# Design review: a minibinder against a bacterial luciferase domain-containing protein

The target was a luciferase domain-containing protein from bacteria.

Target sequence: MSVSGANEKIQKILREWSGLTTGTHRFGGIAFNFGKREIGHTHGNSLVDIPFPMKIRNEVIGKGEAVEHHVLPESGWVSVHLEKEKDIDNTINLLRRSYELAVIQKKKSAV

Starting binder sequence: QSLFDKMAKLFDPEKSLEELNIILAMMAQFAEKLDPKNKRANKAIDKFGEKMKKAKTPKEAAKVGRELARALKEILQ

Computed backbone of the complex, before any changes:
Amino acid sequence: MSVSGANEKIQKILREWSGLTTGTHRFGGIAFNFGKREIGHTHGNSLVDIPFPMKIRNEVIGKGEAVEHHVLPESGWVSVHLEKEKDIDNTINLLRRSYELAVIQKKKSAV
Amino acid sequence: QSLFDKMAKLFDPEKSLEELNIILAMMAQFAEKLDPKNKRANKAIDKFGEKMKKAKTPKEAAKVGRELARALKEILQ
């Protein structure tokens, strides 16, 4: 299941975020990066994977905002399945959380 | 039990072609993060990715996924 145009829509919104870069992944995905830190990546229009510290991963899954990663189910990675238009907004909110953690970490490392 | 042994079990022919393709992509991306300059691993990922594009049934796709998992286990572990 997927949401038509979701990948492009997500890219358009995220490209406005300062310091965010994109790359392609094998098999047609788009990766979003802040420096060397990955913010998340898409699998077509069907799914977005987002990495978090374990505490935030547990919170997000416990709130029903995402599910465990298929391949790394016990890791900080979560998956958002894109089934409805509203899932795009939820995904962008979670990607924003990941991005803000990366921004905070870079500021601390620069000191 | 190796993490790639656990991943091989995810390639279940009861799953859809779409899901099996996503799981392959997830496994390949994990392998790339482990050792991004590993030429043998990258070559295996490319080879089995092409085979996955040609898989017409979930049974064929699941077999391709399990074969890549075994190859990555040998190369990276």
């Amino acid at each position: 299941m997927s949401v038509s145009g979701a990948n492009e829509k997500i890219q358009k919104i995220l490209r406005e975020w300062s310091g965010l870069t994109t790359g392609t992944h094998r098999f047609g995905g788009i990766a979003f990066n802040f420096g060397k830190r990955e913010i998340g990546h898409t699998h077509g229009n069907s799914l977005v994977d987002i990495p978090f510290p374990m505490k935030i991963r547990n919170e997000v899954i416990g709130k029903g905002e995402a599910v465990e990663h298929h391949v790394l189910p016990e890791s900080g990675w979560v998956s958002v399945h894109l089934e409805k238009e509203k899932d795009i907004d939820n995904t962008i909110n979670l990607l924003r959380r990941s991005y803000e953690l990366a921004v905070i970490q870079k500021k601390k490392s620069a000191v | 039990q190796s993490l790639f042994d656990k991943m091989a079990k995810l390639f279940d022919p009861e799953k859809s072609l779409e899901e099996l393709n996503i799981i392959l992509a997830m496994m390949a991306q994990f392998a790339e993060k482990l050792d991004p300059k590993n030429k043998r691993a990258n070559k295996a990922i490319d080879k089995f990715g092409e085979k996955m594009k040609k898989a017409k049934t979930p049974k064929e796709a699941a077999k391709v996924g399990r074969e890549l998992a075994r190859a990555l286990k040998e190369i990276l572990q």

All structures and binding outcomes described here were predicted by computation, and none was measured in an experiment.

## 1. Ile22Tyr

In the starting design, the first reference, Ile22 on binder helix 2 rested against target His43. Replacing it with tyrosine was predicted to diminish binding severely. No reliable bound arrangement emerged, possibly because this version of the interface could not accommodate the larger ring.

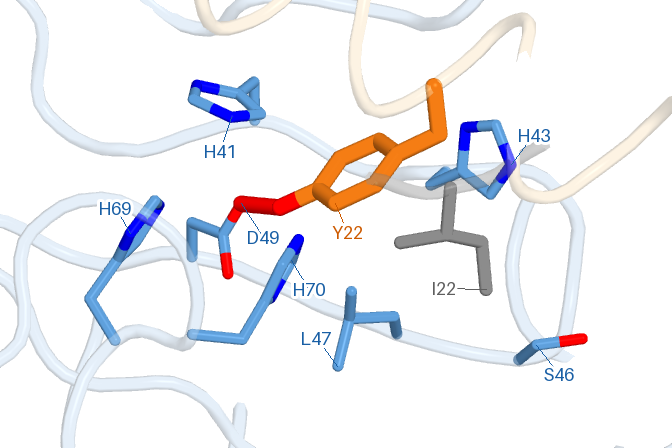
Ile22Tyr near target His43, with the old side chain in gray, the new one in orange and target residues in blue. Here and below, any dashes link polar atoms that lie close in one sampled model; the discussion ignores those that don't recur across predictions.

## 2. Met26Glu

Met26, midway along binder helix 2, lay against target Leu47, His69, His70 and Val71. With glutamate there, predicted binding was much stronger, and the variant became the reference.

Glu26 kept the contacts with the target's His69–Val71 loop and formed hydrogen bonds to target His41, His43 and His69. A carboxylate probably suited this histidine cluster far better than a nonpolar chain, enough to outweigh the like charge of nearby target Asp49 and some lost hydrogen bonds elsewhere.

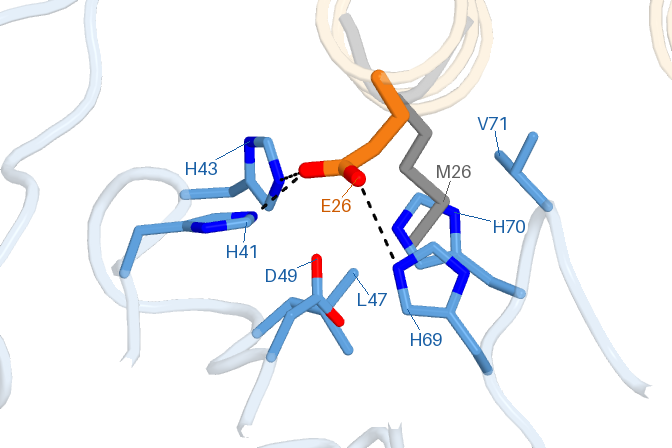
Met26Glu among target His41, His43, Asp49, His69 and His70.

## 3. Glu26Asp + Ile45Asp + Gly49Leu

Binder Glu26 was hydrogen-bonded to the histidine cluster. On helix 3, Ile45 lay against target Arg26 and Phe27, while Gly49 only grazed that phenylalanine. The variant ranked higher, and all three substitutions were carried forward.

Asp26 hydrogen-bonded to target His25, His41, His43 and His70. Binder Asp45 made little contact, but Leu49 now covered target Arg26 and Phe27. Either the shorter acid or the new hydrophobic surface could have helped, and their contributions were not separated.

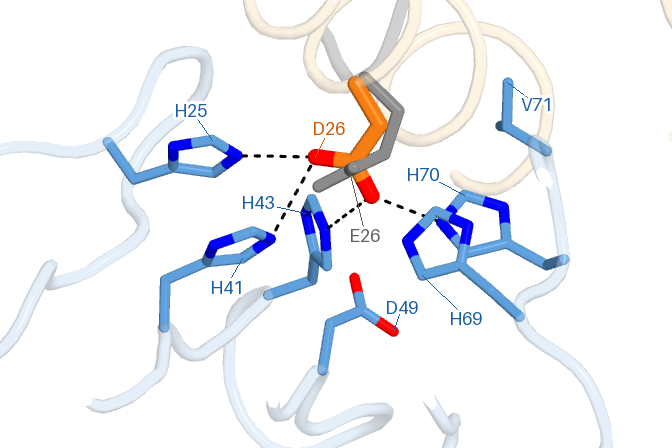
Glu26Asp with target His25, His41, His43, His69 and His70.

## 4. Glu18Asp + Ala25Ile

On binder helix 2, Glu18 hydrogen-bonded to target Ser46, and Ala25 sat against target Arg26. The pair of substitutions was predicted to weaken binding and was dropped.

Asp18 had no persistent contact, and although Ile25 reached target Phe27 and His43, binder Gln29 lost its hydrogen bond to target Glu38. The acid may have been too short, or the branched isoleucine may have shifted the helix.

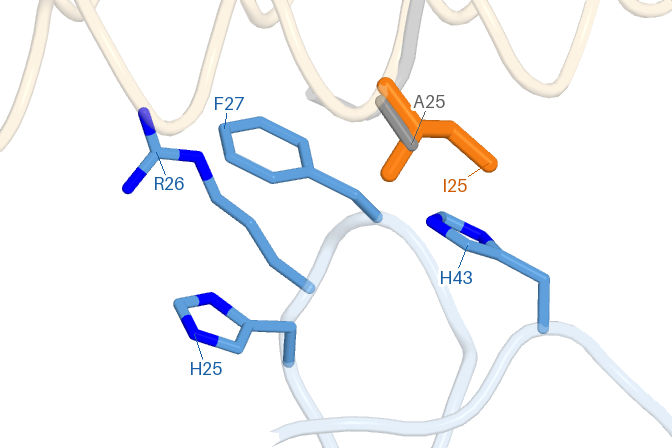
Ala25Ile beside target Arg26, Phe27 and His43.

## 5. Gln29Ala + Asp45Leu

Binder Gln29 touched target His25 and hydrogen-bonded to target Glu38, whereas binder Asp45 scarcely reached target Arg26. Predicted binding was essentially unchanged, so the reference stayed.

Ala29 kept only glancing contacts, while Leu45 settled against target Phe27. A loss at one site may have offset a gain at the other, or neither mattered much.

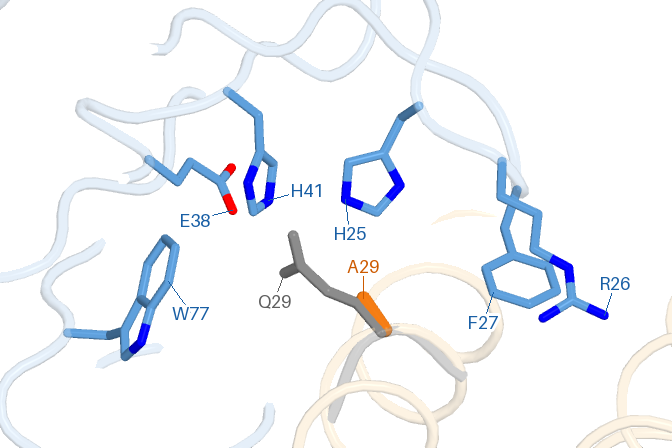
Gln29Ala near target His25, Phe27 and Glu38.

## 6. Ile23Asn + Met27Glu + Lys33Tyr

Along binder helix 2, Ile23 brushed target His70 and Val71, Met27 brushed the same valine, and Lys33 formed a salt bridge with target Glu38. This variant ranked far lower and was discarded.

It could not be placed on the target with confidence. Losing the salt bridge was a plausible cause, as was putting polar groups at two formerly hydrophobic positions beside target Val71.

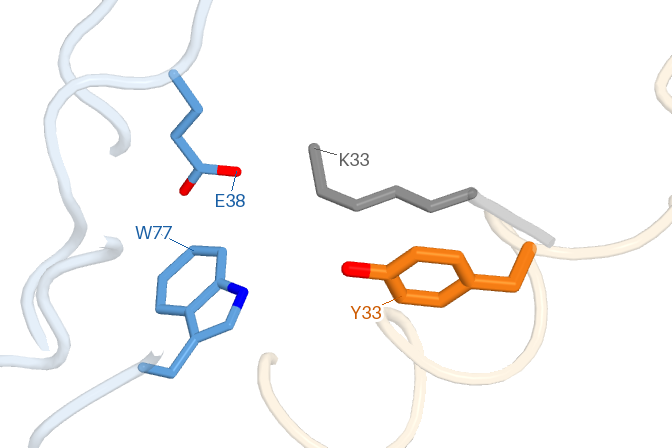
Lys33Tyr, laid onto the reference pose, near target Glu38 and Trp77.

## 7. Asp45Ile

Binder Asp45, in marginal contact with target Arg26, was returned to its original isoleucine. The ranking hardly moved, and aspartate was retained.

Ile45 leaned on target Phe27 without evident benefit. This suggested that the gain in variant 3 owed more to binder Asp26, Leu49 or both than to Asp45.

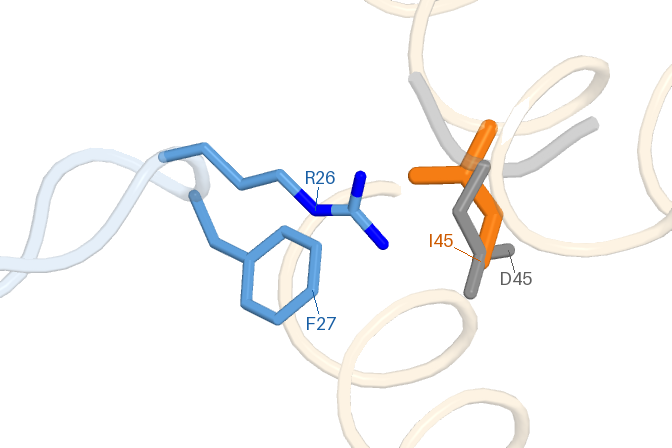
Asp45Ile next to target Arg26 and Phe27.

## 8. Gln29His + Lys63Ala

Binder Gln29 contacted target His25 and Glu38, while Lys63 on helix 4 had no lasting contact with the target. Together the substitutions were predicted to boost binding, giving a new reference.

His29 preserved the contact with target His25 and the hydrogen bond to Glu38, and also lay against that glutamate. Binder Phe30 gained contacts with target His69 and Trp77. The rigid imidazole may have tightened this region, although an indirect effect of Ala63, still out of contact, could not be excluded.

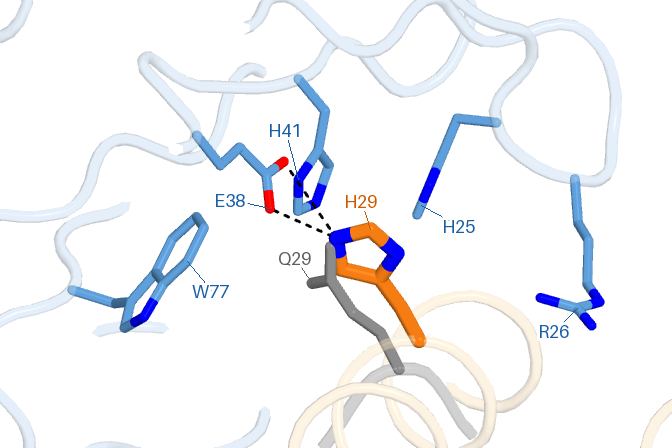
Gln29His with target His25, Glu38 and Trp77.

## 9. Asn21Phe + Ile22Tyr + His29Val

Binder Asn21 touched target Phe27, Ile22 touched target His43, and His29 engaged target His25 and Glu38. Predicted binding was much weaker, and the reference held.

Both new aromatic residues kept their predecessors' partners. Val29, however, could not hydrogen-bond to target Glu38, and binder Asp26 and Phe30 lost packing against target His43 and His69, respectively. The missing bond and the added bulk may both have loosened the central fit.

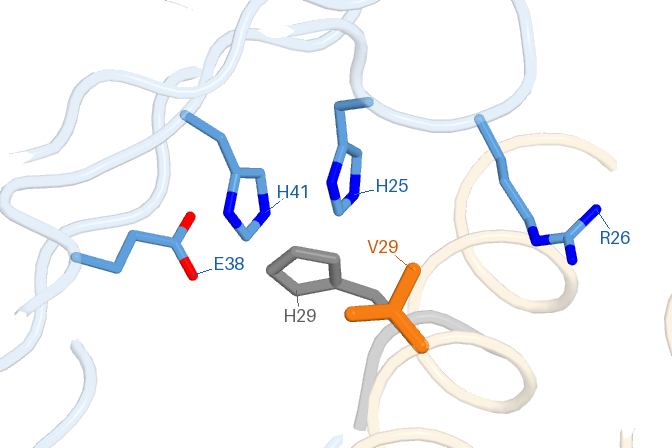
His29Val near target His25, Arg26 and Glu38.

## 10. Lys6Arg + Asp26Lys

Lys6 on binder helix 1 lay just within reach of target Glu74, while Asp26 hydrogen-bonded across the histidine cluster, close to target Asp49. The combination was predicted to diminish binding sharply and was not kept.

Arg6 formed a salt bridge with target Glu74, and Lys26 formed another with target Asp49, along with hydrogen bonds to target His70 and Ser79. Yet the bonds to target His25, His41, His43 and His69 were gone. Satisfying the histidines apparently mattered more than pairing opposite charges.

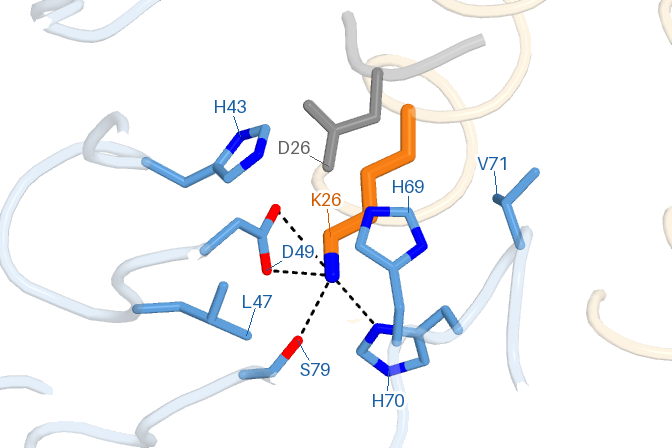
Asp26Lys among target His43, Asp49, His70 and Ser79.

## 11. Ile22Tyr + Phe30Tyr

Binder Ile22 met target His43, and Phe30 nestled against target His69, Leu72 and Trp77. The variant ranked about level with the reference, which remained in place.

Tyr22 reached target Phe27 as well as His43, while Tyr30 kept only target Leu72. The contrast with variant 1 suggested that tolerance for Tyr22 depended on the surrounding sequence, but the contacts did not reveal why.

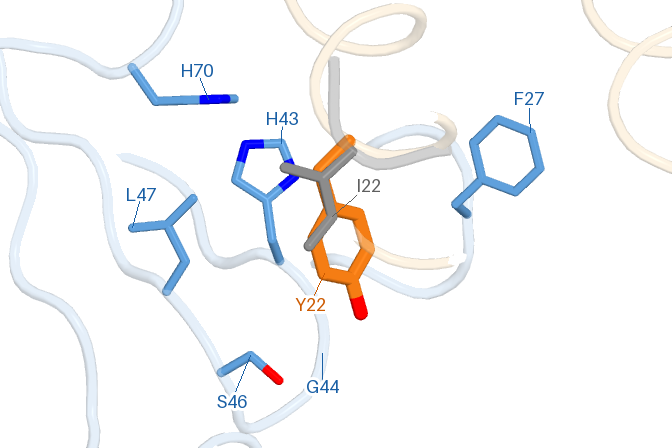
Ile22Tyr beside target Phe27, His43 and His70.

## 12. His29Gln + Asn42Arg + Asp45Ile

Binder His29 engaged target His25 and Glu38. On helix 3, Asn42 had no stable partner and Asp45 skimmed target Arg26. The substitutions left predicted binding about the same and were not adopted.

Gln29 maintained the hydrogen bond to target Glu38. Arg42 brought a like charge near target Arg26, which Ile45 hardly touched. Glutamine thus seemed a workable alternative to histidine, at least in this combination.

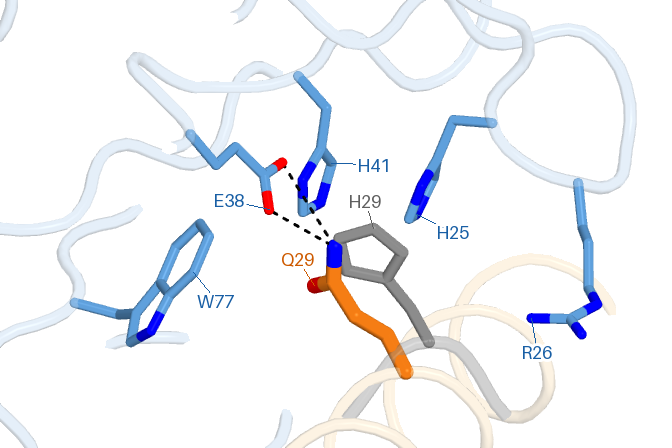
His29Gln with target His25, Glu38 and Trp77.

## 13. Glu18Met + Ala28Lys + Glu32Trp

Binder Glu18 hydrogen-bonded to target Ser46. Further along helix 2, Ala28 sat against target Arg26, and Glu32 formed a salt bridge with it. The variant ranked far lower and was set aside.

Met18 and Lys28 made only faint contacts, Trp32 made none that lasted, and binder Asp26 lost its bond to target His25. Removing both acids while placing a positive charge near target Arg26 was the likely cost, though no single substitution could be blamed.

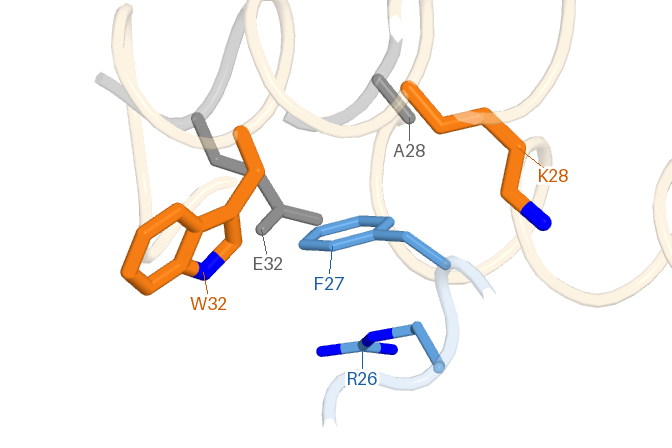
Ala28Lys + Glu32Trp near target Arg26 and Phe27.

## 14. Met7Ile + Asp26Tyr + Phe30Leu

Met7 on binder helix 1 covered target Val71 and Leu72, Asp26 occupied the histidine cluster, and Phe30 touched target His69, Leu72 and Trp77. Changing all three was predicted to weaken binding greatly, leaving the reference as it was.

The modelled complex was too uncertain to assign contacts. A bulky, neutral tyrosine probably could not replace the carboxylate, and the other substitutions may have disturbed packing on the adjoining target loop.

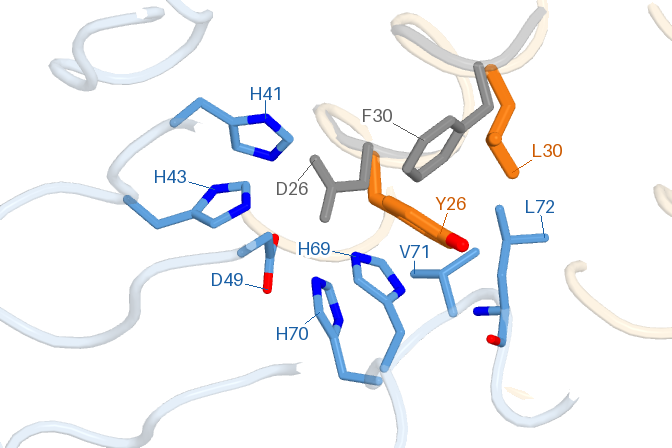
Asp26Tyr + Phe30Leu, laid onto the reference pose, near target His41, His43, His69 and Leu72.

## 15. Asp45Ile

Binder Asp45 still only grazed target Arg26, but the reference now carried His29 and Ala63. In this setting isoleucine ranked lower, so aspartate stayed.

Ile45 contacted target Arg26 and Phe27, and binder Ala25, Ala28 and His29 also met that phenylalanine. Meanwhile binder Asn21 lost target Phe27, Ala25 lost target Arg26, and Asp26 lost its hydrogen bond to target His25. A substitution that was neutral in variant 7 may here have rearranged the target loop at the expense of the central network.

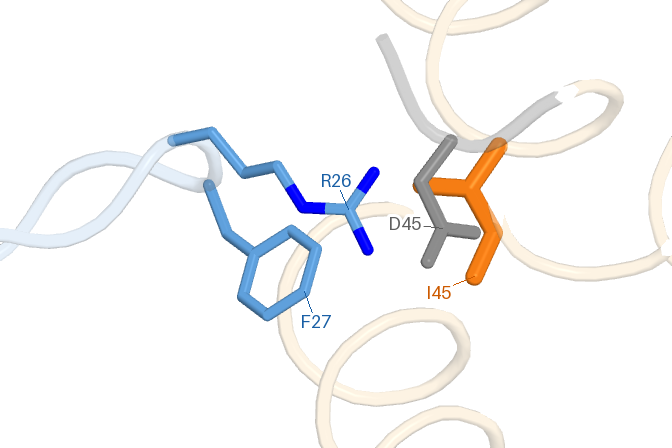
Asp45Ile beside target Arg26 and Phe27.

## 16. Leu10Glu + Asp26Met + Leu49Arg

Binder Leu10 rested on target Val71, Asp26 bonded to the histidines, and Leu49 covered target Arg26 and Phe27. Predicted binding was far weaker, and the variant was rejected.

No dependable binding geometry was found. Methionine had been compatible with a bound structure in the starting design, so the lost carboxylate was probably compounded by charges at two hydrophobic contacts, including an arginine facing target Arg26.

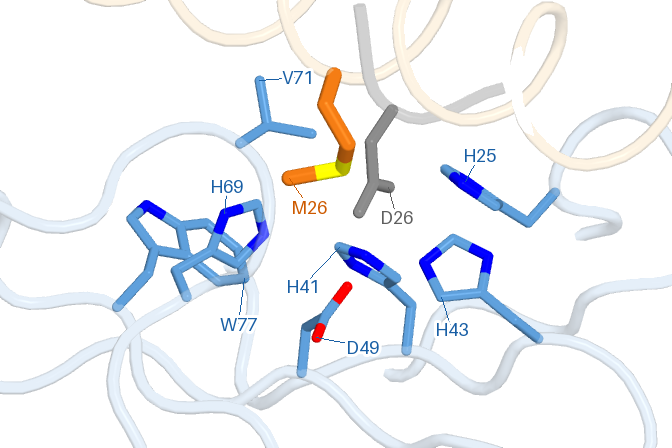
Asp26Met among target His25, His41, His43 and His69.

## The best design and what the target favored

The best design was variant 8, which ranked far higher than the start and had a confidently predicted interface. It carried Met26Asp + Gln29His + Ile45Asp + Gly49Leu + Lys63Ala.

Final binder sequence: QSLFDKMAKLFDPEKSLEELNIILADMAHFAEKLDPKNKRANKADDKFLEKMKKAKTPKEAAAVGRELARALKEILQ

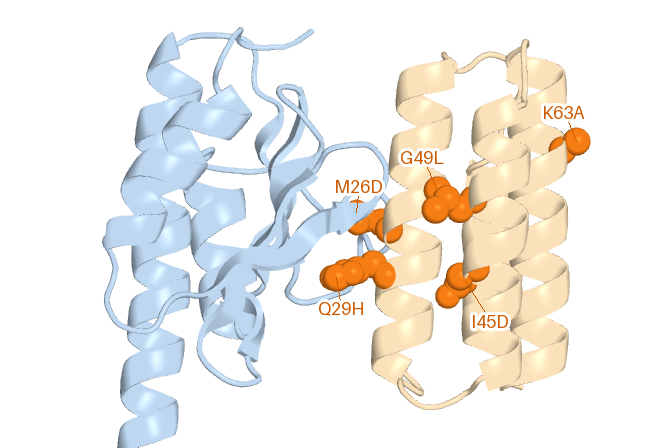
The whole final complex, with the target in pale blue, the binder in pale orange and side chains that differ from the start as orange spheres.

Above all, the predictions favored a carboxylate at binder position 26, facing target His25, His41, His43, His69 and His70, despite nearby Asp49. Glutamate gave the only gain traced to a single substitution, and aspartate served in the best design. Around it, that design had a hydrogen-bonding histidine at 29 and a lysine at 33 for target Glu38, acids at 32 and 46 for target Arg26, and glutamate at 18 for target Ser46.

Nonpolar contacts flanked this polar center. Binder Met7, Leu10 and Phe30 covered the target's Val71–Leu72 patch, Ile22 met target His43, and small alanines at 25 and 28 sat against target Arg26. Binder Leu49 and Met52 lay on target Phe27. Most of these positions were changed only in combination or not at all, so their individual requirements remained less certain.

The predictions disfavored variants that put lysine, tyrosine or methionine at binder position 26, removed the outlying salt bridges, enlarged the alanines at 25 or 28, or introduced charge at the hydrophobic positions 10, 27 and 49. Tyrosine at 22 and a return to isoleucine at 45 were neutral at best, depending on context. New salt bridges or extra packing brought no predicted gain when hydrogen bonds to the histidine cluster were lost without replacement.